# Substitutions at the interface of a nanobody and a clostridial EssD-like protein

The target was the type VII secretion system protein EssD-like domain-containing protein from Clostridium.

Target sequence: MWCGTKKVSVAKSGIKVASELKNGKALTESEIIASSGIGNLKGTKGGAEAAEKVKYGEQYTKVNGKKALKSNVEYVTEEGYKYATDSSGRISTVEGSLDAGKAKRNAYAQRTVGKDNGRLNTDDGGHLIASIFKGSGELDNLVPMDATLNRGDWKTMESSWAKALDNGKTVDVKIEPIYSGTSQRPTSFKVKYKVDNGRWIKETFTN

Starting nanobody, numbered sequentially rather than by an antibody scheme: EVQLVESGGGVVQPGGSLRLSCVASRIEEPSPLMAWYRQTPGNQRDWLATIELDGTTDYADSVKGRFTVSRDNAKNTVYLQMNSLRPEDTALYYCRDPIYNYWGQGTLVTVSS

Backbone model:
């Protein structure tokens, strides 16, 4: 039934880093961070900016007097979930190993995420990492999400992860909201997950 | 490898009923979560219902009150009872184990006069 699997391709035009070469070879982001001893690599990249690592709690800023996420940062929660933001201050990825638990919800944050910038009246404030996996209830883990998706197929996926954890299995996930223009509302989500040492399972959800 | 096989599809008049079955084989224990989906040509698969090992269920609004999911764990079988069928319920119906992303081949339901 898998019809949507695309050939993996090297994104030739997507890499704009005018890499500062070390011994004639381009460095990975990990190697650049390790060799420089700094968490900000702005001086060593020519195109794509490496995200600045910020202390958890410092991922926020204000835009027009309203709380927002900083652009081009990485933050890691106490639970080990690693997030990145894009140049528009939107969550571009989250990844981690799931752990069962419960985080507080924030009803105001859920009602207001993406308001006046792409949110539809019928959207939920959807968690990227569900609260049952200790996902934050704050802006740093919320996106506008189609309510039918959030309450249906997305919830089914989360339930499957919870059941795997209940049965003593591990679950690793990566979630990539995909955007158009400067909207805060994702057009789709690319998700992959792995149960124990199984293969990565990939899904794409239209939002 | 686990194999899911749906059956029970067919042609039925509006207002009629059908019961679909999904049998899992090549398994050692029942899956803790099973789901039903449907798909019309040119569209994405729509989630319909989930059922947990203990019988706990959840339904899409579009089918709530008309469809009932149940399971017989001794037979590794999940059922979808479909009542008050409408022409818009015409689709290919799939069962799924969402934990490991196993899908059946589907069974066709046609609701027409």
């Amino acid at each position: 039934m898998w019809c949507g699997t695309k050939k993996v391709s090297v994104a030739k035009s997507g890499i704009k880093v005018a890499s500062e070469l070390k011994n004639g070879k381009a460095l990975t982001e990990s190697e650049i961070i390790a060799s420089s001893g700094i968490g900000n690599l702005k001086g060593t990249k020519g195109g794509a900016e490496a995200a600045e690592k910020v202390k958890y709690g410092e991922q926020y800023t204000k835009v027009n007097g309203k709380k927002a996420l900083k652009s081009n940062v990485e933050y890691v929660t106490e639970e080990g979930y690693k997030y990145a933001t894009d140049s528009s201050g939107r969550i571009s990825t989250v990844e981690g190993s799931l752990d069962a638990g419960k985080a507080k919800r924030n009803a105001y944050a859920q009602r207001t995420v993406g308001k006046d910038n792409g949110r539809l009246n019928t959207d939920d404030g959807g968690h990227l990492i569900a609260s049952i996996f200790k996902g934050s209830g704050e802006l740093d883990n919320l996106v506008p999400m189609d309510a039918t998706l959030n309450r249906g197929d997305w919830k089914t996926m989360e339930s499957s992860w919870a059941k795997a954890l209940d049965n003593g299995k591990t679950v690793d996930v990566k979630i990539e909201p995909i955007y158009s223009g400067t909207s805060q509302r994702p057009t789709s989500f690319k998700v992959k997950y792995k149960v124990d040492n199984g293969r990565w399972i990939k899904e794409t959800f239209t939002n | 490898e686990v194999q899911l096989v749906e059956s029970g599809g067919g042609v039925v008049q509006p207002g009629g009923s059908l019961r679909l079955s999904c049998v899992a084989s090549r398994i050692e224990e029942p899956s803790p979560l099973m789901a039903w989906y449907r798909q019309t040509p040119g569209n994405q698969r729509d989630w319909l219902a989930t059922i947990e090992l203990d019988g706990t269920t959840d339904y899409a609004d579009s089918v709530k009150g008309r469809f009932t999911v149940s399971r017989d764990n001794a037979k590794n079988t999940v059922y979808l009872q479909m009542n008050s069928l409408r022409p818009e319920d015409t689709a290919l119906y799939y069962c799924r184990d969402p934990i490991y992303n196993y899908w059946g081949q589907g069974t066709l339901v046609t609701v027409s006069s």

All complexes were modelled, and all binding outcomes were predictions drawn from them rather than measurements.

## The CDR loops

The first mutant, L33T+I99W, changed a CDR1 leucine that lay against target S159 and S160 and a CDR3 isoleucine that also met S160. The pair presumably made the nanobody a far inferior binder to its parent, the starting design. No reliable pose emerged; lost hydrophobic surface or the bulk of tryptophan may have spoiled the fit against this helix.

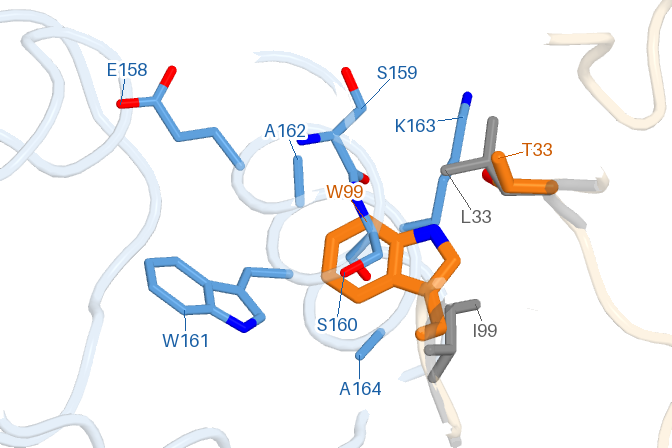
L33T+I99W overlaid on the parent's pose near target S159, S160 and K163, with old side chains gray, new ones orange and target residues blue. Each close-up shows one of several predicted models, with close polar atoms joined by dashes; some don't hold up in repeat predictions, and the text doesn't count them.

In T56S+N101D, the CDR2 threonine had made no steady contact, while the CDR3 asparagine had rested on target I201. Predicted recognition improved, and this mutant became the parent. S56 remained free of steady contacts and D101 still met target I201. Elsewhere, binder T50 gained a hydrogen bond to target T156, and binder R96 lost its salt bridge to target D153. The new carboxylate may have suited nearby target R199, but neither change was tested alone.

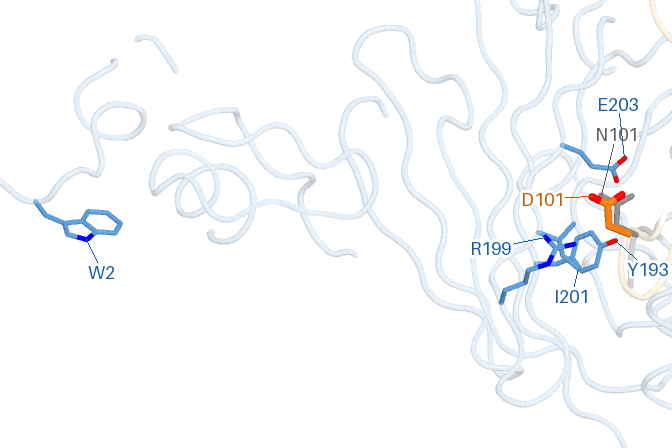
N101D beside target R199, I201 and E203.

D58N+R96Y replaced two salt-bridging residues, D58 in CDR2 and R96 in CDR3, which had paired with target K155 and E203, respectively. The computed verdict was strongly detrimental, and the parent was kept. The mutant could not be placed with confidence, perhaps because one or both charge pairs had helped orient the nanobody.

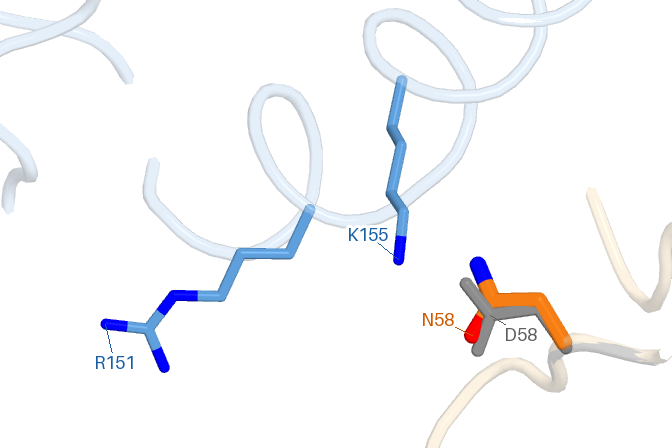
D58N overlaid on the parent's pose near target R151 and K155.

Y100L changed a CDR3 tyrosine that contacted target V195 and formed a backbone hydrogen bond with target R199. It was predicted to weaken binding greatly. Leucine found no steady partner and the pose shifted: binder I99 reached target K163, but binder P98 lost its contact with target S160 and its backbone hydrogen bond to target Y193. The longer, aromatic side chain had probably helped seat the whole loop.

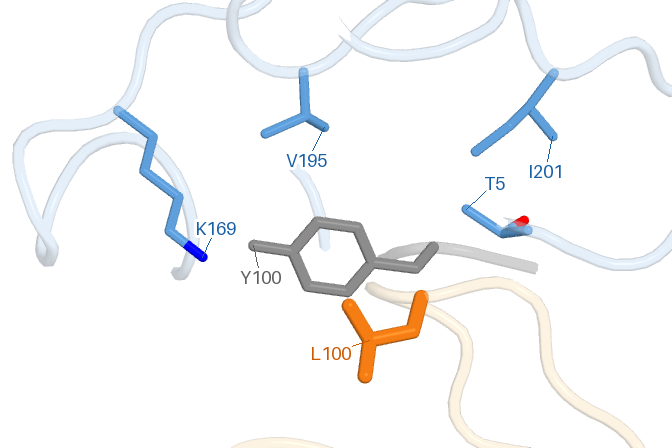
Y100L beside target K169, V195 and I201.

## CDR1 and CDR2 against the target helix

P32M replaced a CDR1 proline that leaned on target K163. Binding was expected to be essentially unaltered, and the change was not carried forward. Methionine met the same lysine, apparently trading one nonpolar contact for another. A new salt bridge between binder D101 and target R199 brought no evident net gain.

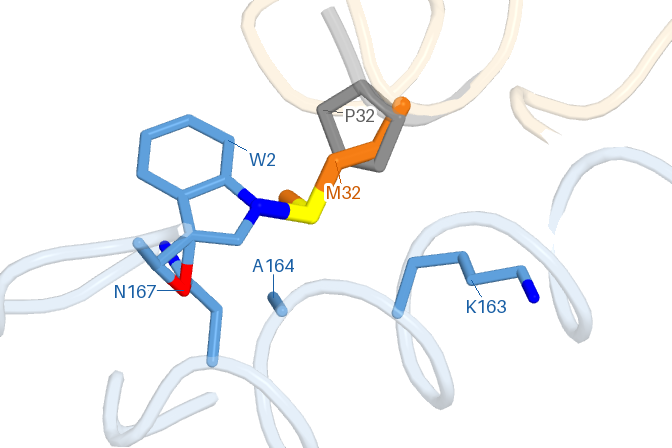
P32M beside target K163, A164 and N167.

T50V altered a CDR2 threonine that both touched target T156 and hydrogen-bonded to it. The change presumably made the binder superior to the parent, and it was carried forward. Valine, which has a methyl in place of threonine's hydroxyl, kept the contact without the hydrogen bond. That bond may not have repaid the cost of removing water from the hydroxyl.

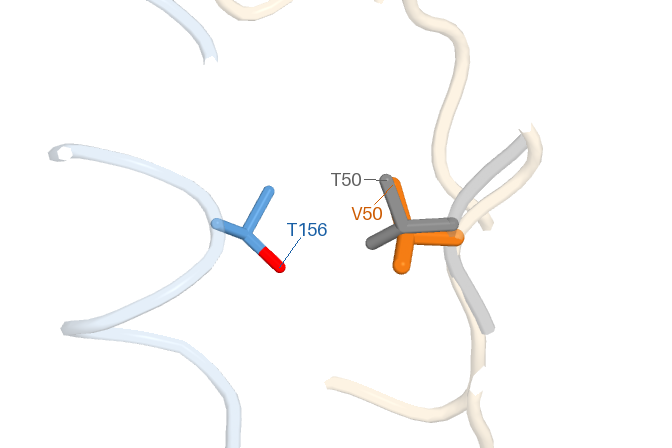
T50V beside target T156.

P32Y+E52M changed two residues lying against target K163, with E52 in CDR2 also forming a salt bridge to it. Modelled recognition was far poorer than in the parent. Y32 still met the lysine, but M52 only grazed it and target S159. Loss of the charge pair was a plausible cause, although the tyrosine could also have contributed.

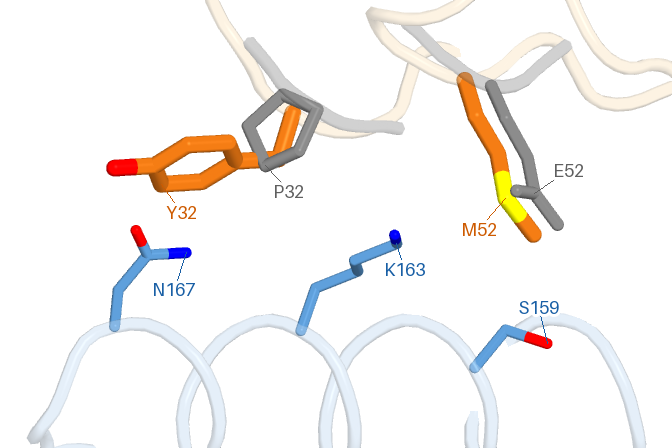
P32Y+E52M beside target S159, K163 and N167.

## CDR3 and its neighbours across helix and strands

P98Y replaced a CDR3 proline that sat against target T156 and S160 and made a backbone hydrogen bond to target Y193. The prediction was strongly detrimental, and no dependable pose was found. Proline's compact, rigid ring probably fitted between helix and strand in a way that tyrosine could not.

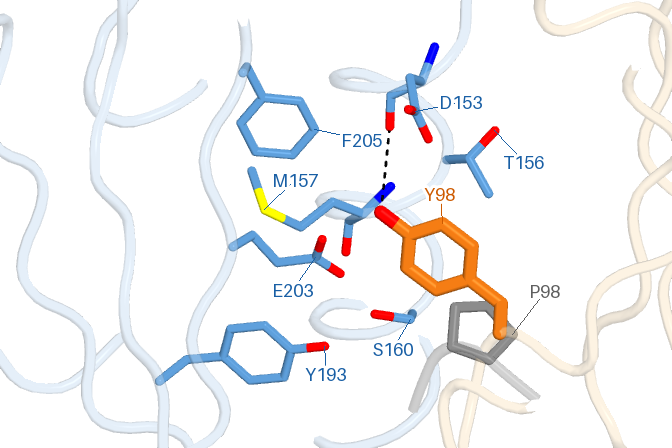
P98Y among target T156, M157, S160 and Y193.

L33M+A35K combined changes to the leucine on target S159 and S160 and to a CDR1 alanine that only brushed target T156. The pair was predicted to weaken binding severely, and the binding mode became uncertain. A long, charged lysine may not have fitted the alanine's space, though its effect could not be separated from methionine's.

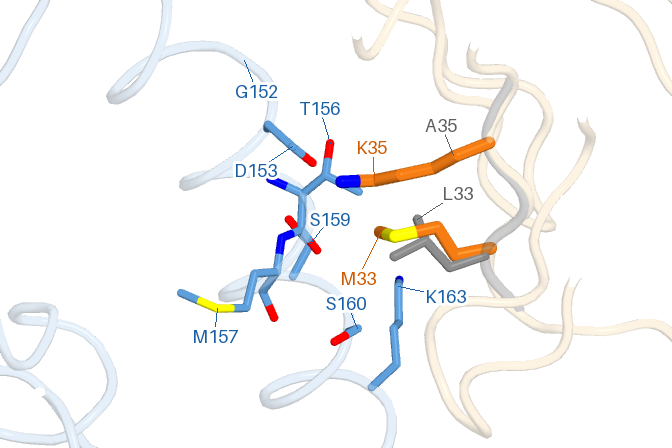
L33M+A35K overlaid on the parent's pose near target T156, S159 and S160.

R96K+Y100R changed the arginine paired with target E203 and the tyrosine resting on target V195. Expected binding was greatly diminished, with no convincing arrangement of the complex. Lysine preserved the charge at 96 but not arginine's reach, while R100 brought a charge to a nonpolar contact; either could have been responsible.

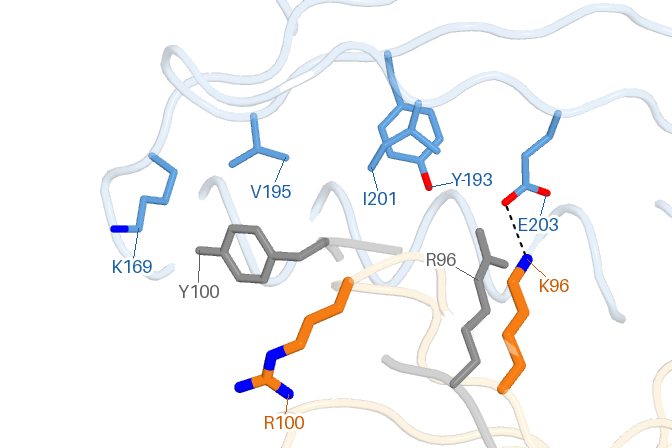
R96K+Y100R beside target Y193, V195, I201 and E203.

E52A+R96N removed the side chains that formed salt bridges with target K163 and E203. The resulting binder was presumably far inferior to the parent, and its placement was unresolved. This again suggested a need for complementary charges, without showing which pair mattered more.

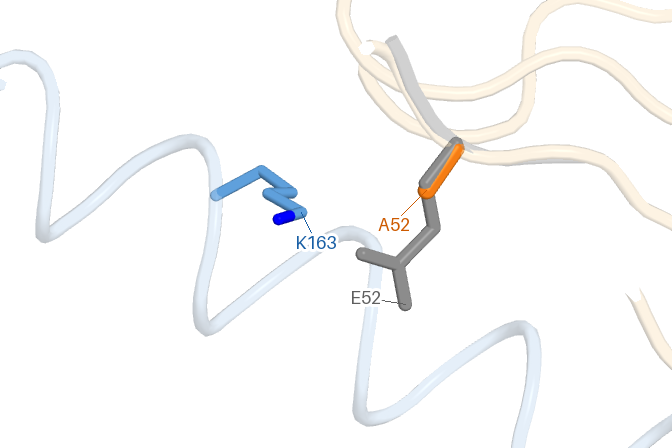
E52A overlaid on the parent's pose near target K163.

Y100Q put a polar amide in place of the ring that contacted target V195. Predicted recognition was far poorer than in the parent. Glutamine merely skimmed target R199 and, as with leucine, binder I99 gained contact with target K163 while binder P98 left target S160. Similar losses with nonpolar and polar replacements suggested that tyrosine's size and flat shape mattered.

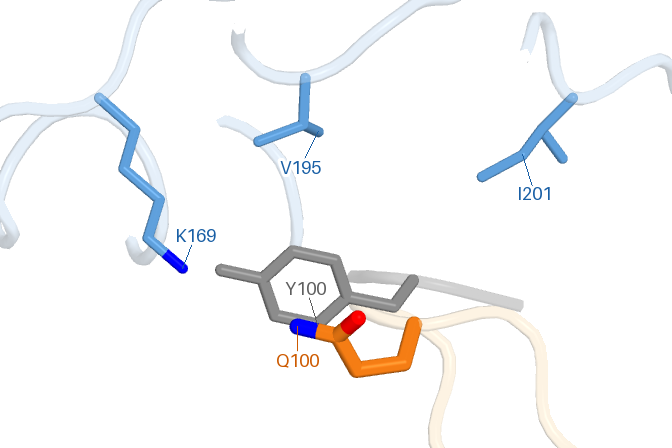
Y100Q beside target K169, V195 and I201.

## CDR1 over the target's paired serines

L33F+D101E changed the leucine on target S159 and S160 together with a CDR3 aspartate. In this parent, D101 touched target I201, formed a salt bridge and a backbone hydrogen bond with target R199, and lay near the like charge of target E203. The computed verdict was strongly detrimental, and no pose could be trusted. Phenylalanine may have crowded the helix, or the longer glutamate may have upset the local balance of charges.

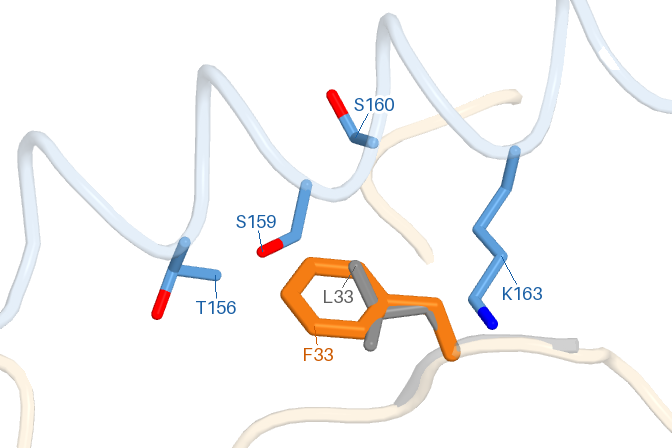
L33F overlaid on the parent's pose near target T156, S159 and S160.

L33R+I99V altered two residues that met target S160, the leucine also touching target S159. Binding was predicted to weaken sharply, and the complex was poorly defined. Burying a charge at 33 or shortening the side chain at 99 could each have loosened the fit.

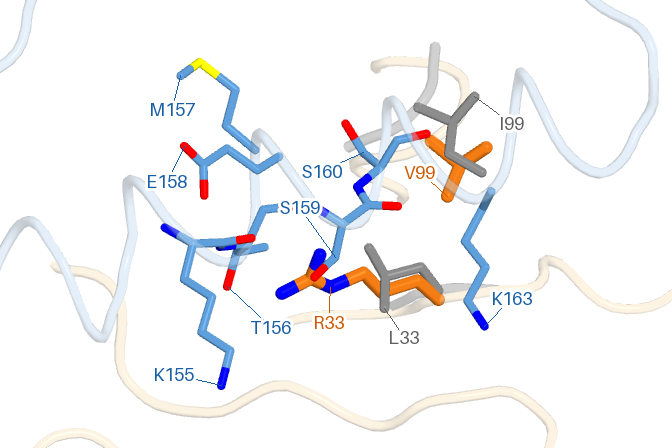
L33R+I99V overlaid on the parent's pose near target S159, S160 and K163.

L33N changed only the leucine covering target S159 and S160. Binding was expected to be greatly diminished, and no settled pose was obtained. Because asparagine is close to leucine in size, the position appeared to need nonpolar character, even though it faced serines.

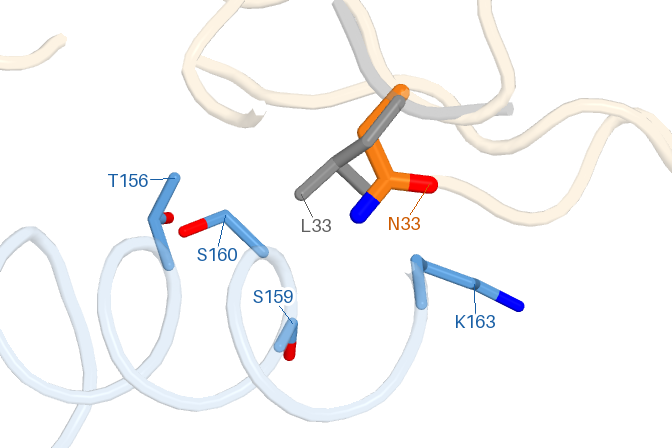
L33N overlaid on the parent's pose near target T156, S159 and S160.

P32L+L33I replaced the proline on target K163 and the adjacent leucine on target S159 and S160. The pair presumably made the binder superior to the parent, and it was adopted. I33 retained both serine contacts, L32 reached target N167 as well as K163, and binder I99 gained contact with target A164. The benefit probably came from broader aliphatic coverage of the helix, although neither change could be credited alone.

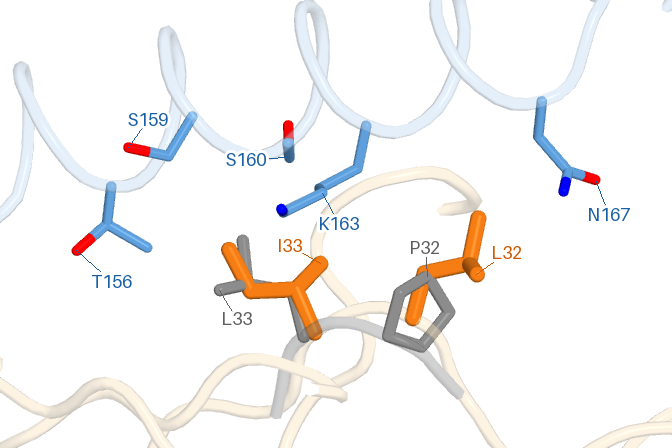
P32L+L33I beside target S159, S160, K163 and N167.

## The interface as a whole

The best design carried P32L+L33I+T50V+T56S+N101D and was predicted to bind far better than the starting nanobody, with a confidently modelled interface.

Final sequence: EVQLVESGGGVVQPGGSLRLSCVASRIEEPSLIMAWYRQTPGNQRDWLAVIELDGSTDYADSVKGRFTVSRDNAKNTVYLQMNSLRPEDTALYYCRDPIYDYWGQGTLVTVSS

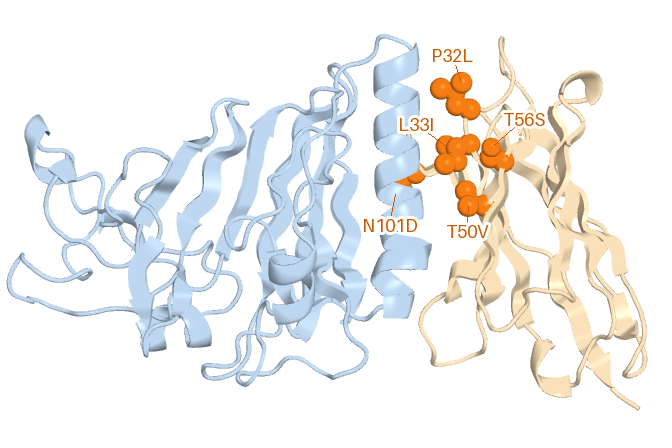
The final complex, with the target pale blue, the binder pale orange and side chains that differ from the start as orange spheres.

Along the target helix, from T156 to N167, the predictions favored aliphatic binder side chains: L32, I33, V50 and I99. Toward the strands, they favored a compact proline at 98, whose backbone bonded to target Y193, and tyrosine at 100 against target V195, with binder D101 resting on target I201.

The favored design also kept three charge pairs, joining binder E52, D58 and R96 to target K163, K155 and E203, respectively; these binder residues were changed only in double mutants. Framework residues Y37, Q44 and W47 hydrogen-bonded to target D153, T206 and T156, respectively, and were never varied.

The predictions argued most directly against a polar residue at binder position 33, a bulky one at 98 and loss of the ring at 100. Less directly, they disfavored removing those charge pairs or introducing large or charged side chains at 33, 35 and 99.